Scientist: The target is a metalloregulator ArsR/SmtB family transcription factor from Micrococcales.

Target sequence: MREDLEPAAELFKVLSSASRLRLLRELERERSTVGSLAERTGLSQPLVSQHLRTLRSAGLVAVERIGREAHYSVADTHVTRIVDDAVRHALEG

Starting minibinder sequence: SELIEIVSSFREKYEKSGDYDLEATFELKGKKAEIWADDGDFYVSYDDQLLWFVPLEGNTYKATNANTNESYEMTPENDLFDELIQ

Structure prediction before any mutation:
């Protein structure tokens, strides 16, 4: 069977946003709500919510309801390593 | 307002189901839109604009257009759609 690279290509499309990378980095630090992420990133709350939908659809974040609150966390630690390596590489100069 | 009736209808389904993945598409004034819930609020993507609905009493909402940063208190009875959408 040929190696199928389409899933990896889709992953990189999801990761090709500085805003989504920023959100993943914040979620690595701690589980967060939409409002908390908006405060910490300076992104509008609707935009954060839209990005989180994209990340969740891709399997990169998970959500847990606590009362009426939605708490997001990283779902895939392999992806956090990829992001870490990419950021480190981009800063080498 | 047809938009507020749609948001309220979605909210009822969301609260009844408890499904955090509940999303819907709909058509409004000839254009397709999406609606979803997050952290107790409701969001609509319409005509390349992002709308944020914070529930108030009853079927009243603080509606914000994230693209303009303008907010309106909307109910099924007041028609502030043209003010909200730009």
């Amino acid at each position: 069977m040929r190696e199928d690279l389409e899933p990896a290509a889709e992953l990189f499309k999801v990761l090709s946003s500085a805003s989504r990378l920023r959100l993943l980095r914040e979620l690595e630090r701690e589980r967060s709500t939409v409002g908390s992420l908006a405060e910490r990133t300076g992104l509008s709350q609707p935009l954060v919510s839209q990005h989180l939908r994209t990340l969740r659809s891709a399997g990169l974040v998970a959500v847990e309801r606590i009362g009426r609150e939605a708490h997001y966390s990283v779902a895939d630690t392999h992806v956090t390593r990829i992001v870490d390596d990419a950021v480190r590489h981009a800063l080498e100069g | 307002s047809e938009l507020i009736e749609i948001v309220s209808s979605f909210r009822e389904k969301y609260e009844k189901s408890g499904d955090y993945d509940l999303e819907a598409t709909f058509e409004l004034k000839g254009k397709k839109a999406e609606i979803w819930a997050d952290d107790g609020d409701f969001y609509v993507s319409y005509d390349d604009q992002l709308l944020w609905f914070v529930p108030l009493e009853g079927n009243t909402y603080k509606a914000t257009n994230a693209n303009t940063n303008e907010s309106y208190e909307m109910t099924p009875e007041n028609d502030l759609f043209d003010e909200l959408i730009q």

Every structure and binding effect here is computed, not measured.

Is the binder predicted to attach better after Tyr43Arg?

Colleague: No, far less well. Tyr43, on the binder's third strand, hydrogen-bonds to the target's Gln45 and rests against its Pro46 and Ser49. With arginine, no reliable complex emerges. A flexible, charged chain probably cannot replace a ring on this uncharged stretch of helix. The starting design remains the baseline.

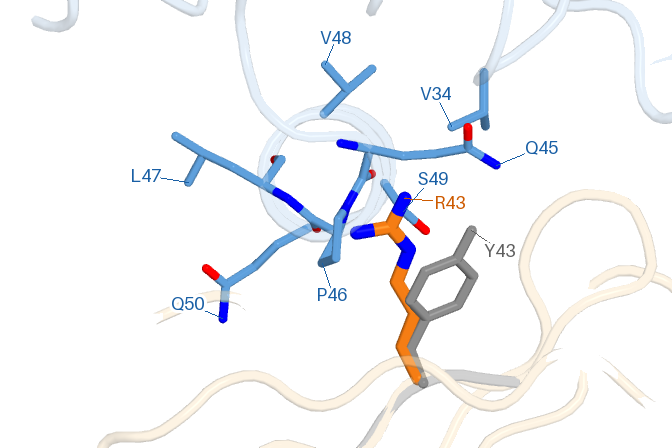
Tyr43Arg overlaid on the baseline pose, with the old side chain gray, the new one orange and target residues, including Gln45, Pro46 and Ser49, blue. Only one of the repeated predictions is pictured each time, with dashes for its possible hydrogen bonds; a bond that most other predictions lack is treated as absent in the text.

Scientist: Quick check on Trp52Thr: predicted gain, loss, or wash?

Colleague: A large loss. Trp52, on the binder's fourth strand, lies against target Gln45 and Pro46, and the mutant has no dependable placement. Threonine is presumably too small to cover that surface.

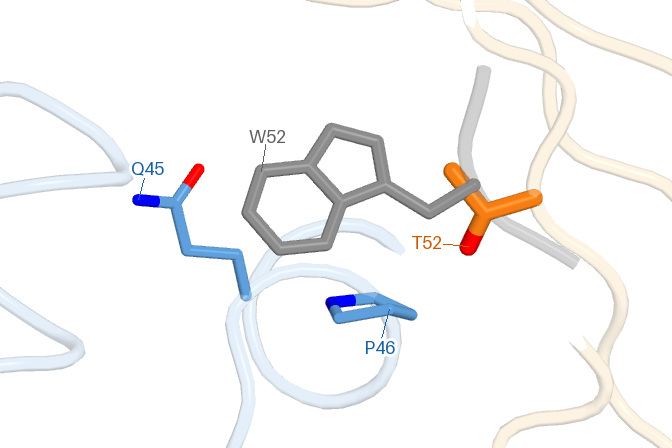
Trp52Thr beside target Gln45 and Pro46.

Scientist: Do Asp38Trp and Ala66Leu together push the expected affinity up or down?

Colleague: Far down. The binder's second-strand Asp38 hydrogen-bonds to target Ser49 and Tyr72, while its loop residue Ala66 touches target Pro46. The mutant's binding mode is uncertain. Lost hydrogen bonds or added bulk could be responsible, and neither mutation can be singled out.

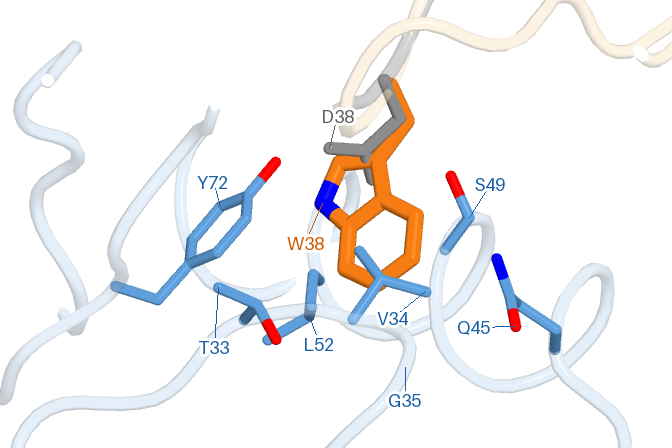
Asp38Trp overlaid on the baseline pose, near target Val34, Ser49 and Tyr72.

Scientist: Would you classify Glu23Thr with Trp52Glu as affinity-enhancing, affinity-reducing, or neutral in the predictions?

Colleague: Strongly affinity-reducing. Glu23, on the binder's first strand, forms a salt bridge with target Arg53. This mutant removes both that charge and the ring covering target Gln45 and Pro46, and no clear arrangement is found. Either change could contribute.

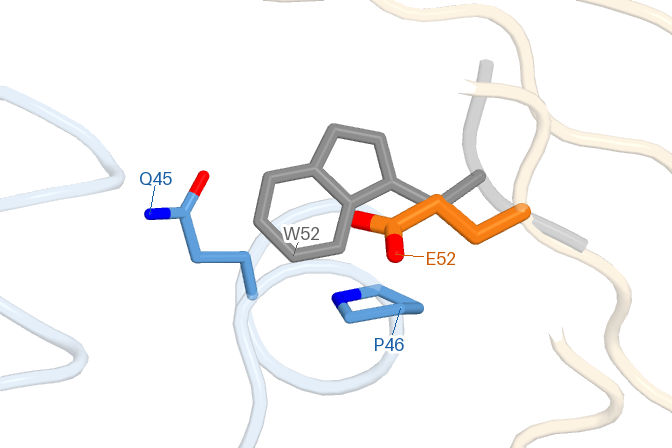
Trp52Glu with target Gln45 and Pro46.

Scientist: Does Asp21Gln with Trp52Lys weaken or strengthen the modelled association?

Colleague: It weakens it greatly. Asp21, in a binder loop, pairs with target Arg56. Neutral glutamine cannot keep that salt bridge, and lysine lacks tryptophan's flat face. The complex is unresolved, as is each mutation's share of the loss.

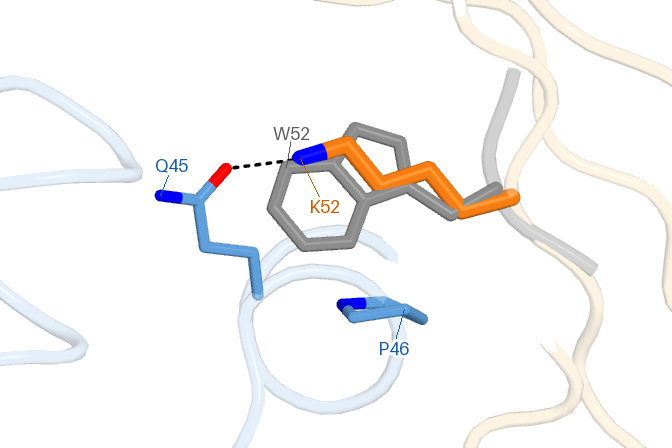
Trp52Lys beside target Gln45 and Pro46.

Scientist: With Glu23Val, is the binder expected to attach better than before?

Colleague: No, less well. The salt bridge to target Arg53 disappears, and the short, nonpolar valine hardly reaches that residue.

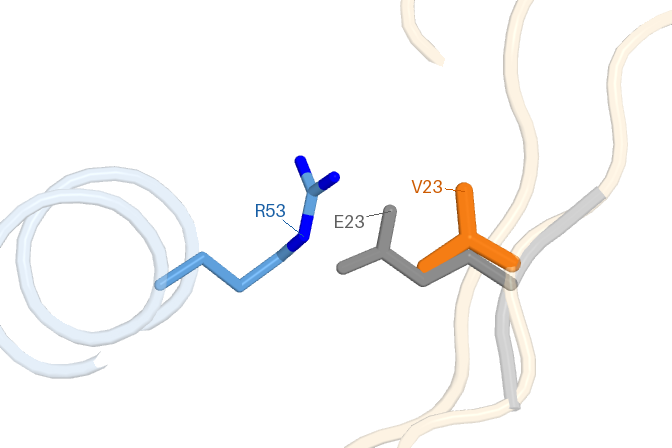
Glu23Val and target Arg53.

Scientist: And Glu23Leu: a computed gain, loss, or wash?

Colleague: A loss. Leucine does lie against target Arg53, but offers no opposite charge. Taken with valine, this suggests that contact alone cannot replace the salt bridge.

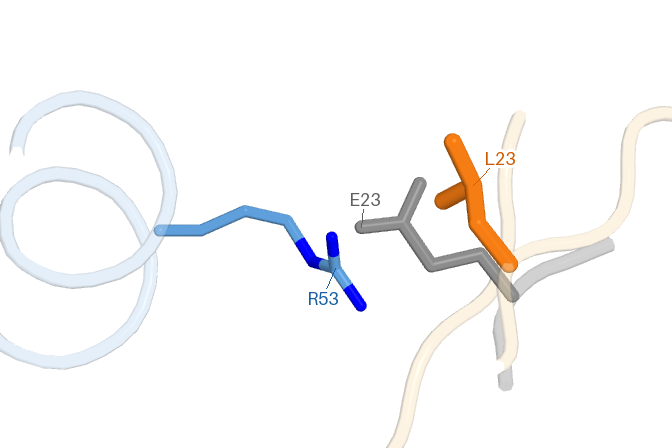
Glu23Leu and target Arg53.

Scientist: Which way does Asp38Glu move the predicted affinity?

Colleague: Up. Glutamate keeps the hydrogen bonds to target Ser49 and Tyr72 and also reaches target Val34. Elsewhere, binder Asp39 gains contact with target Glu69, while binder Tyr43 loses its packing against target Ser49. The extra methylene seems to fill the site better while preserving the polar bonds. Asp38Glu joins the baseline.

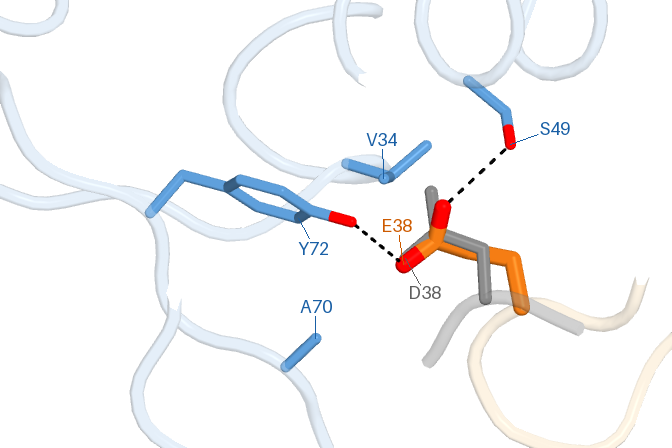
Asp38Glu among target Val34, Ser49, Ala70 and Tyr72.

Scientist: How would you classify the modelled effect of Ser17Thr with Ala66Asp?

Colleague: Affinity-enhancing. Binder Asp66 keeps alanine's contact with target Pro46 and adds a hydrogen bond to Ser44, in a target loop. Binder Tyr20 also gains contact with target Gly67. Position 17, in the binder's first helix, has no steady target contact before or after. The new hydrogen bond is a plausible cause, though no mutant isolates it. Both mutations join Asp38Glu in the baseline.

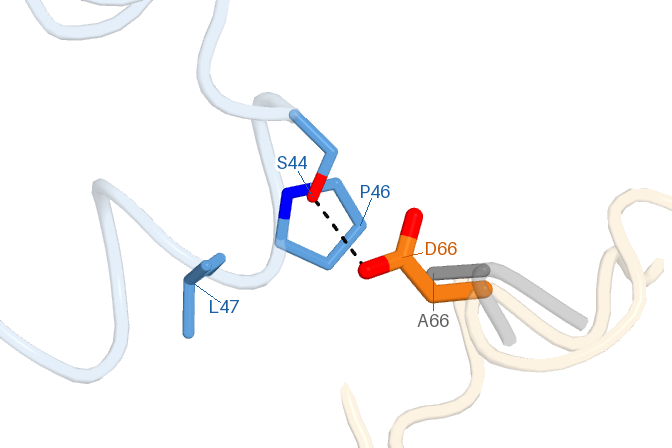
Ala66Asp near target Ser44, Pro46 and Leu47.

Scientist: Is Leu50Asn predicted to weaken or strengthen the association?

Colleague: To weaken it sharply. Leu50, on the binder's fourth strand, nestles against target Pro46, Leu47 and Gln50, which asparagine only grazes. Binder Tyr20 also loses touch with target Gly67. A polar amide seems a poor match for this largely greasy patch.

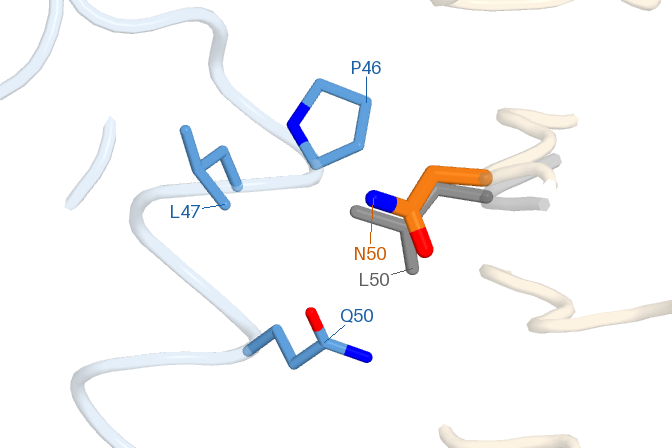
Leu50Asn facing target Pro46, Leu47 and Gln50.

Scientist: After Glu23Asp and Asp39Leu, does the modelled binder attach better?

Colleague: No, much less well. Binder Asp23 still forms the salt bridge with target Arg53. In the binder's loop, Leu39 stays against target Glu69 but cannot make aspartate's hydrogen bond to the backbone of target Ala70. Binder Glu38 also loses its packing against target Tyr72. The missing backbone bond may matter, but the shorter acid at 23 cannot be ruled out.

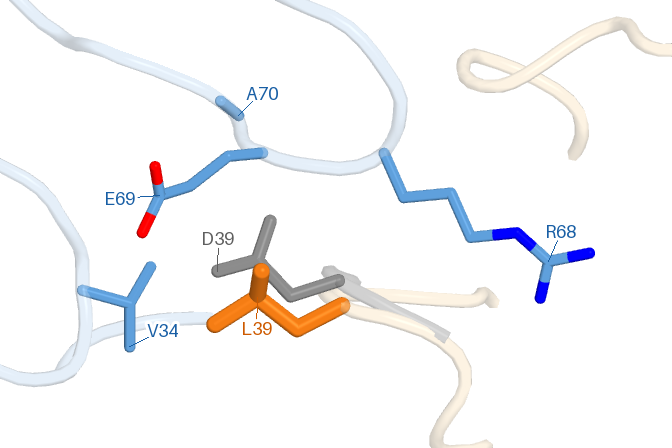
Asp39Leu near target Val34, Arg68, Glu69 and Ala70.

Scientist: Tyr20Phe plus Asp39Glu: an expected gain, loss, or wash?

Colleague: A wash. The binder's loop residue Tyr20 has a backbone hydrogen bond with target Arg65 and leans on target Arg65, Gly67 and Arg68. Phenylalanine retains only the packing against Arg65. Binder Glu39 preserves aspartate's contacts, including the bond to target Ala70, and adds packing against that alanine. The effects may cancel, or both may be small. Neither mutation is carried forward.

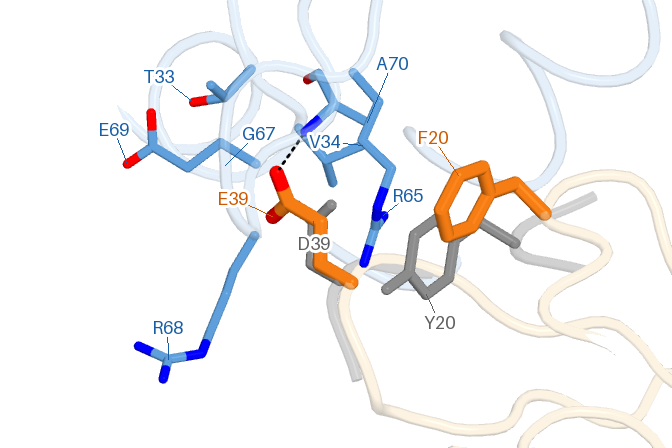
Asp39Glu and Tyr20Phe with target Arg65, Gly67, Arg68, Glu69 and Ala70.

Scientist: Do Asp21Ala and Glu38Phe send the computed affinity up or down?

Colleague: Steeply down. In the baseline, binder Asp21 forms salt bridges with target Arg56 and Arg65, and binder Glu38 hydrogen-bonds to target Ser49 and Tyr72. Neither new side chain can do those jobs, which may be why the mutant cannot be placed reliably.

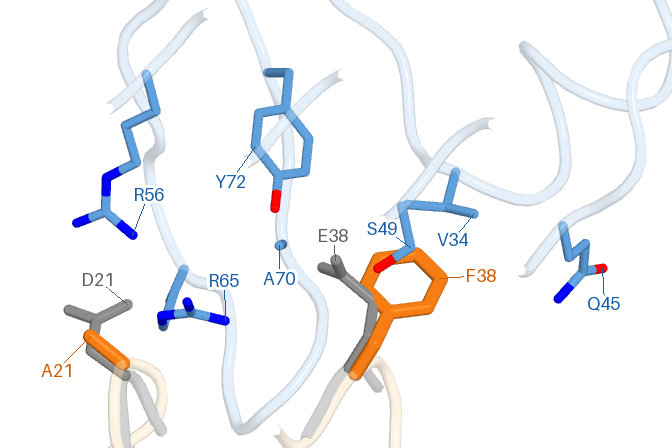
Glu38Phe and Asp21Ala overlaid on the baseline pose, with target Ser49, Arg56, Arg65 and Tyr72.

Scientist: Is Trp52Glu on its own predicted to be enhancing, reducing, or neutral for affinity?

Colleague: Strongly reducing. Glutamate touches target Pro46 but no longer Gln45. Binder Tyr20 also loses target Gly67 and Arg68, and binder Asp39 loses target Glu69. As with threonine, the likely problem is the missing broad ring, which may help seat the whole binder.

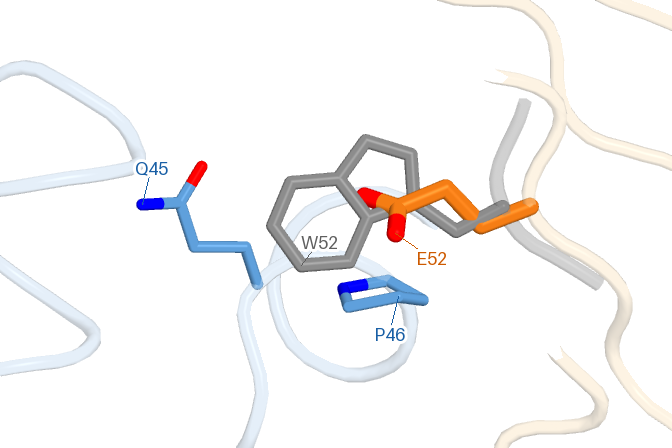
Trp52Glu next to target Gln45 and Pro46.

Scientist: Does Tyr14Trp with Glu23Arg weaken or strengthen the predicted association?

Colleague: It weakens it by a lot. Binder Arg23 lies against target Arg53, replacing a salt bridge with neighboring positive charges. Tyr14, in the binder's first helix, only brushes target Arg68, and tryptophan makes no lasting contact. Binder Tyr20 loses its backbone bond with target Arg65 and its contacts with Gly67 and Arg68. Repulsion is a reasonable suspect, although Tyr14Trp may contribute.

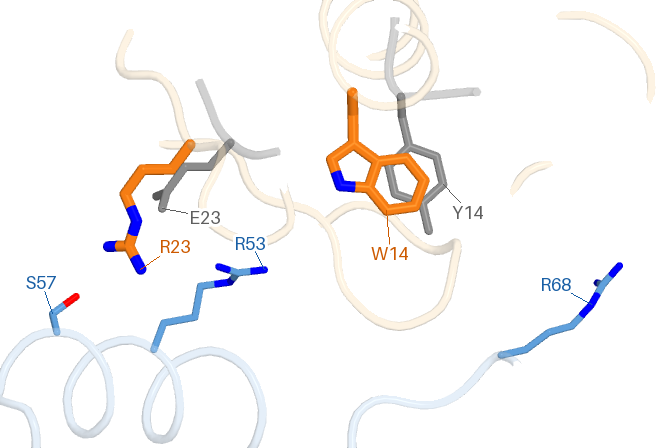
Glu23Arg and Tyr14Trp with target Arg53, Ser57 and Arg68.

Scientist: Should we expect better attachment from Glu38Phe with Leu50Phe?

Colleague: No, far poorer. Binder position 38 gives up the carboxylate that bonds to target Ser49 and Tyr72, and position 50 brings a larger, rigid ring to where leucine meets target Pro46, Leu47 and Gln50. No trustworthy structure results, so contacts cannot show which matters more.

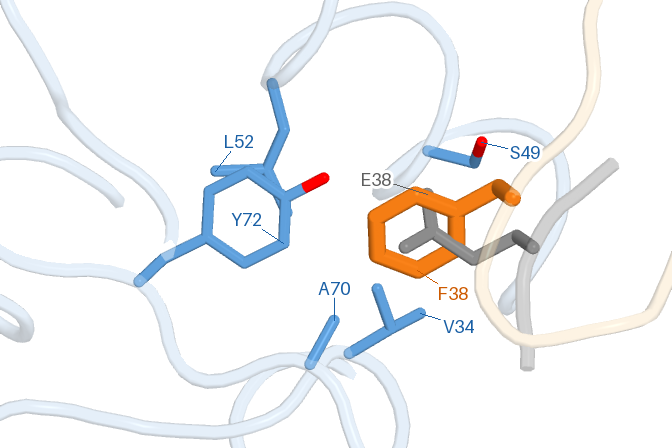
Glu38Phe among target Val34, Ser49, Leu52, Ala70 and Tyr72.

Scientist: What about Tyr43Ala with Leu50Met: modelled gain, loss, or wash?

Colleague: A heavy loss. Binder Tyr43 rests on target Pro46 in the baseline, whereas alanine has no steady contact. Binder Met50 keeps target Pro46 and Gln50 but misses Leu47. The binder shifts, and its Tyr20 leaves target Gly67 and Arg68. Together, the mutations probably loosen the fit around the proline.

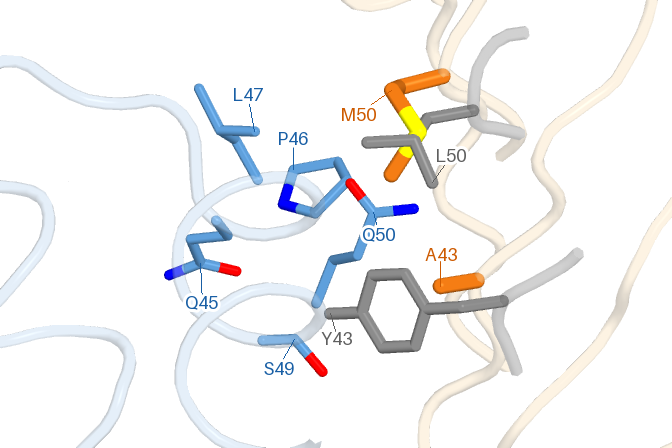
Leu50Met and Tyr43Ala around target Gln45, Pro46, Leu47, Ser49 and Gln50.

Scientist: Does Trp36Gln push the predicted affinity up or down?

Colleague: Far down. Trp36, on the binder's second strand, hydrogen-bonds to target Ser49 and lies against target Gln50 and Arg53. With glutamine, the binder's position is uncertain. Glutamine can also donate a hydrogen bond, so the ring's size and shape probably matter.

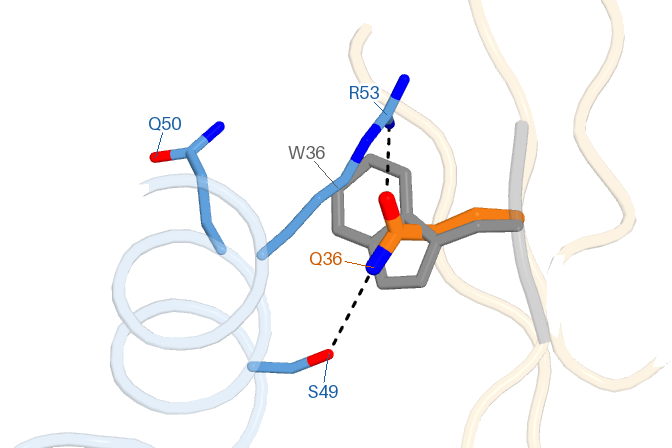
Trp36Gln beside target Ser49, Gln50 and Arg53.

Scientist: Which design comes out best overall?

Colleague: The one carrying Ser17Thr, Asp38Glu and Ala66Asp. It is predicted to bind far better than the starting design, with a confidently modelled interface.

Its sequence is: SELIEIVSSFREKYEKTGDYDLEATFELKGKKAEIWAEDGDFYVSYDDQLLWFVPLEGNTYKATNDNTNESYEMTPENDLFDELIQ

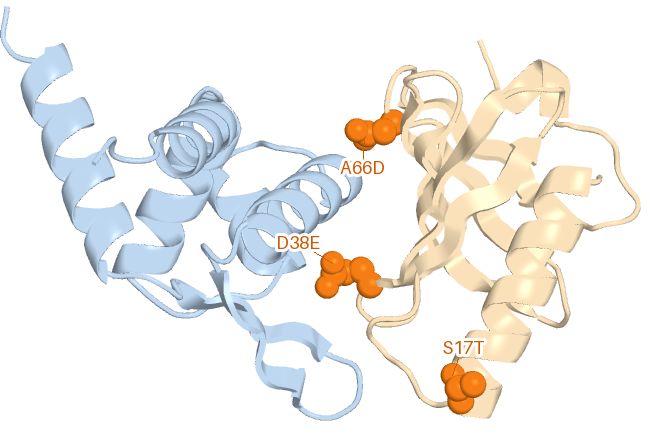
The whole final complex, with the target pale blue, the binder pale orange and the side chains that differ from the start as orange spheres.

Scientist: So what does this target want from a binder?

Colleague: The predictions favor aromatic and nonpolar side chains against the target's helical surface from Gln45 to Arg53. The binder's Tyr43, Leu50 and Trp52 surround target Pro46, while its Trp36 covers target Gln50 and Arg53.

Around that core, they favor acids. Binder Glu23 and Glu34 pair with target Arg53, and binder Asp21 with target Arg56 and Arg65, though Glu34 is never varied and Asp21 never alone. At binder position 38, glutamate is preferred to aspartate, apparently because it reaches target Val34 while still bonding to Ser49 and Tyr72. Either acid at binder position 39 bonds to the backbone of target Ala70, and binder Asp66 bonds to target Ser44, though the evidence for both positions comes from paired mutations.

The predictions argue against trading the core residues for small, polar or charged ones, and against nonpolar residues at binder position 23. More tentatively, since these come only in pairs, they also disfavor a positive charge at 23 and bulky rings at 38.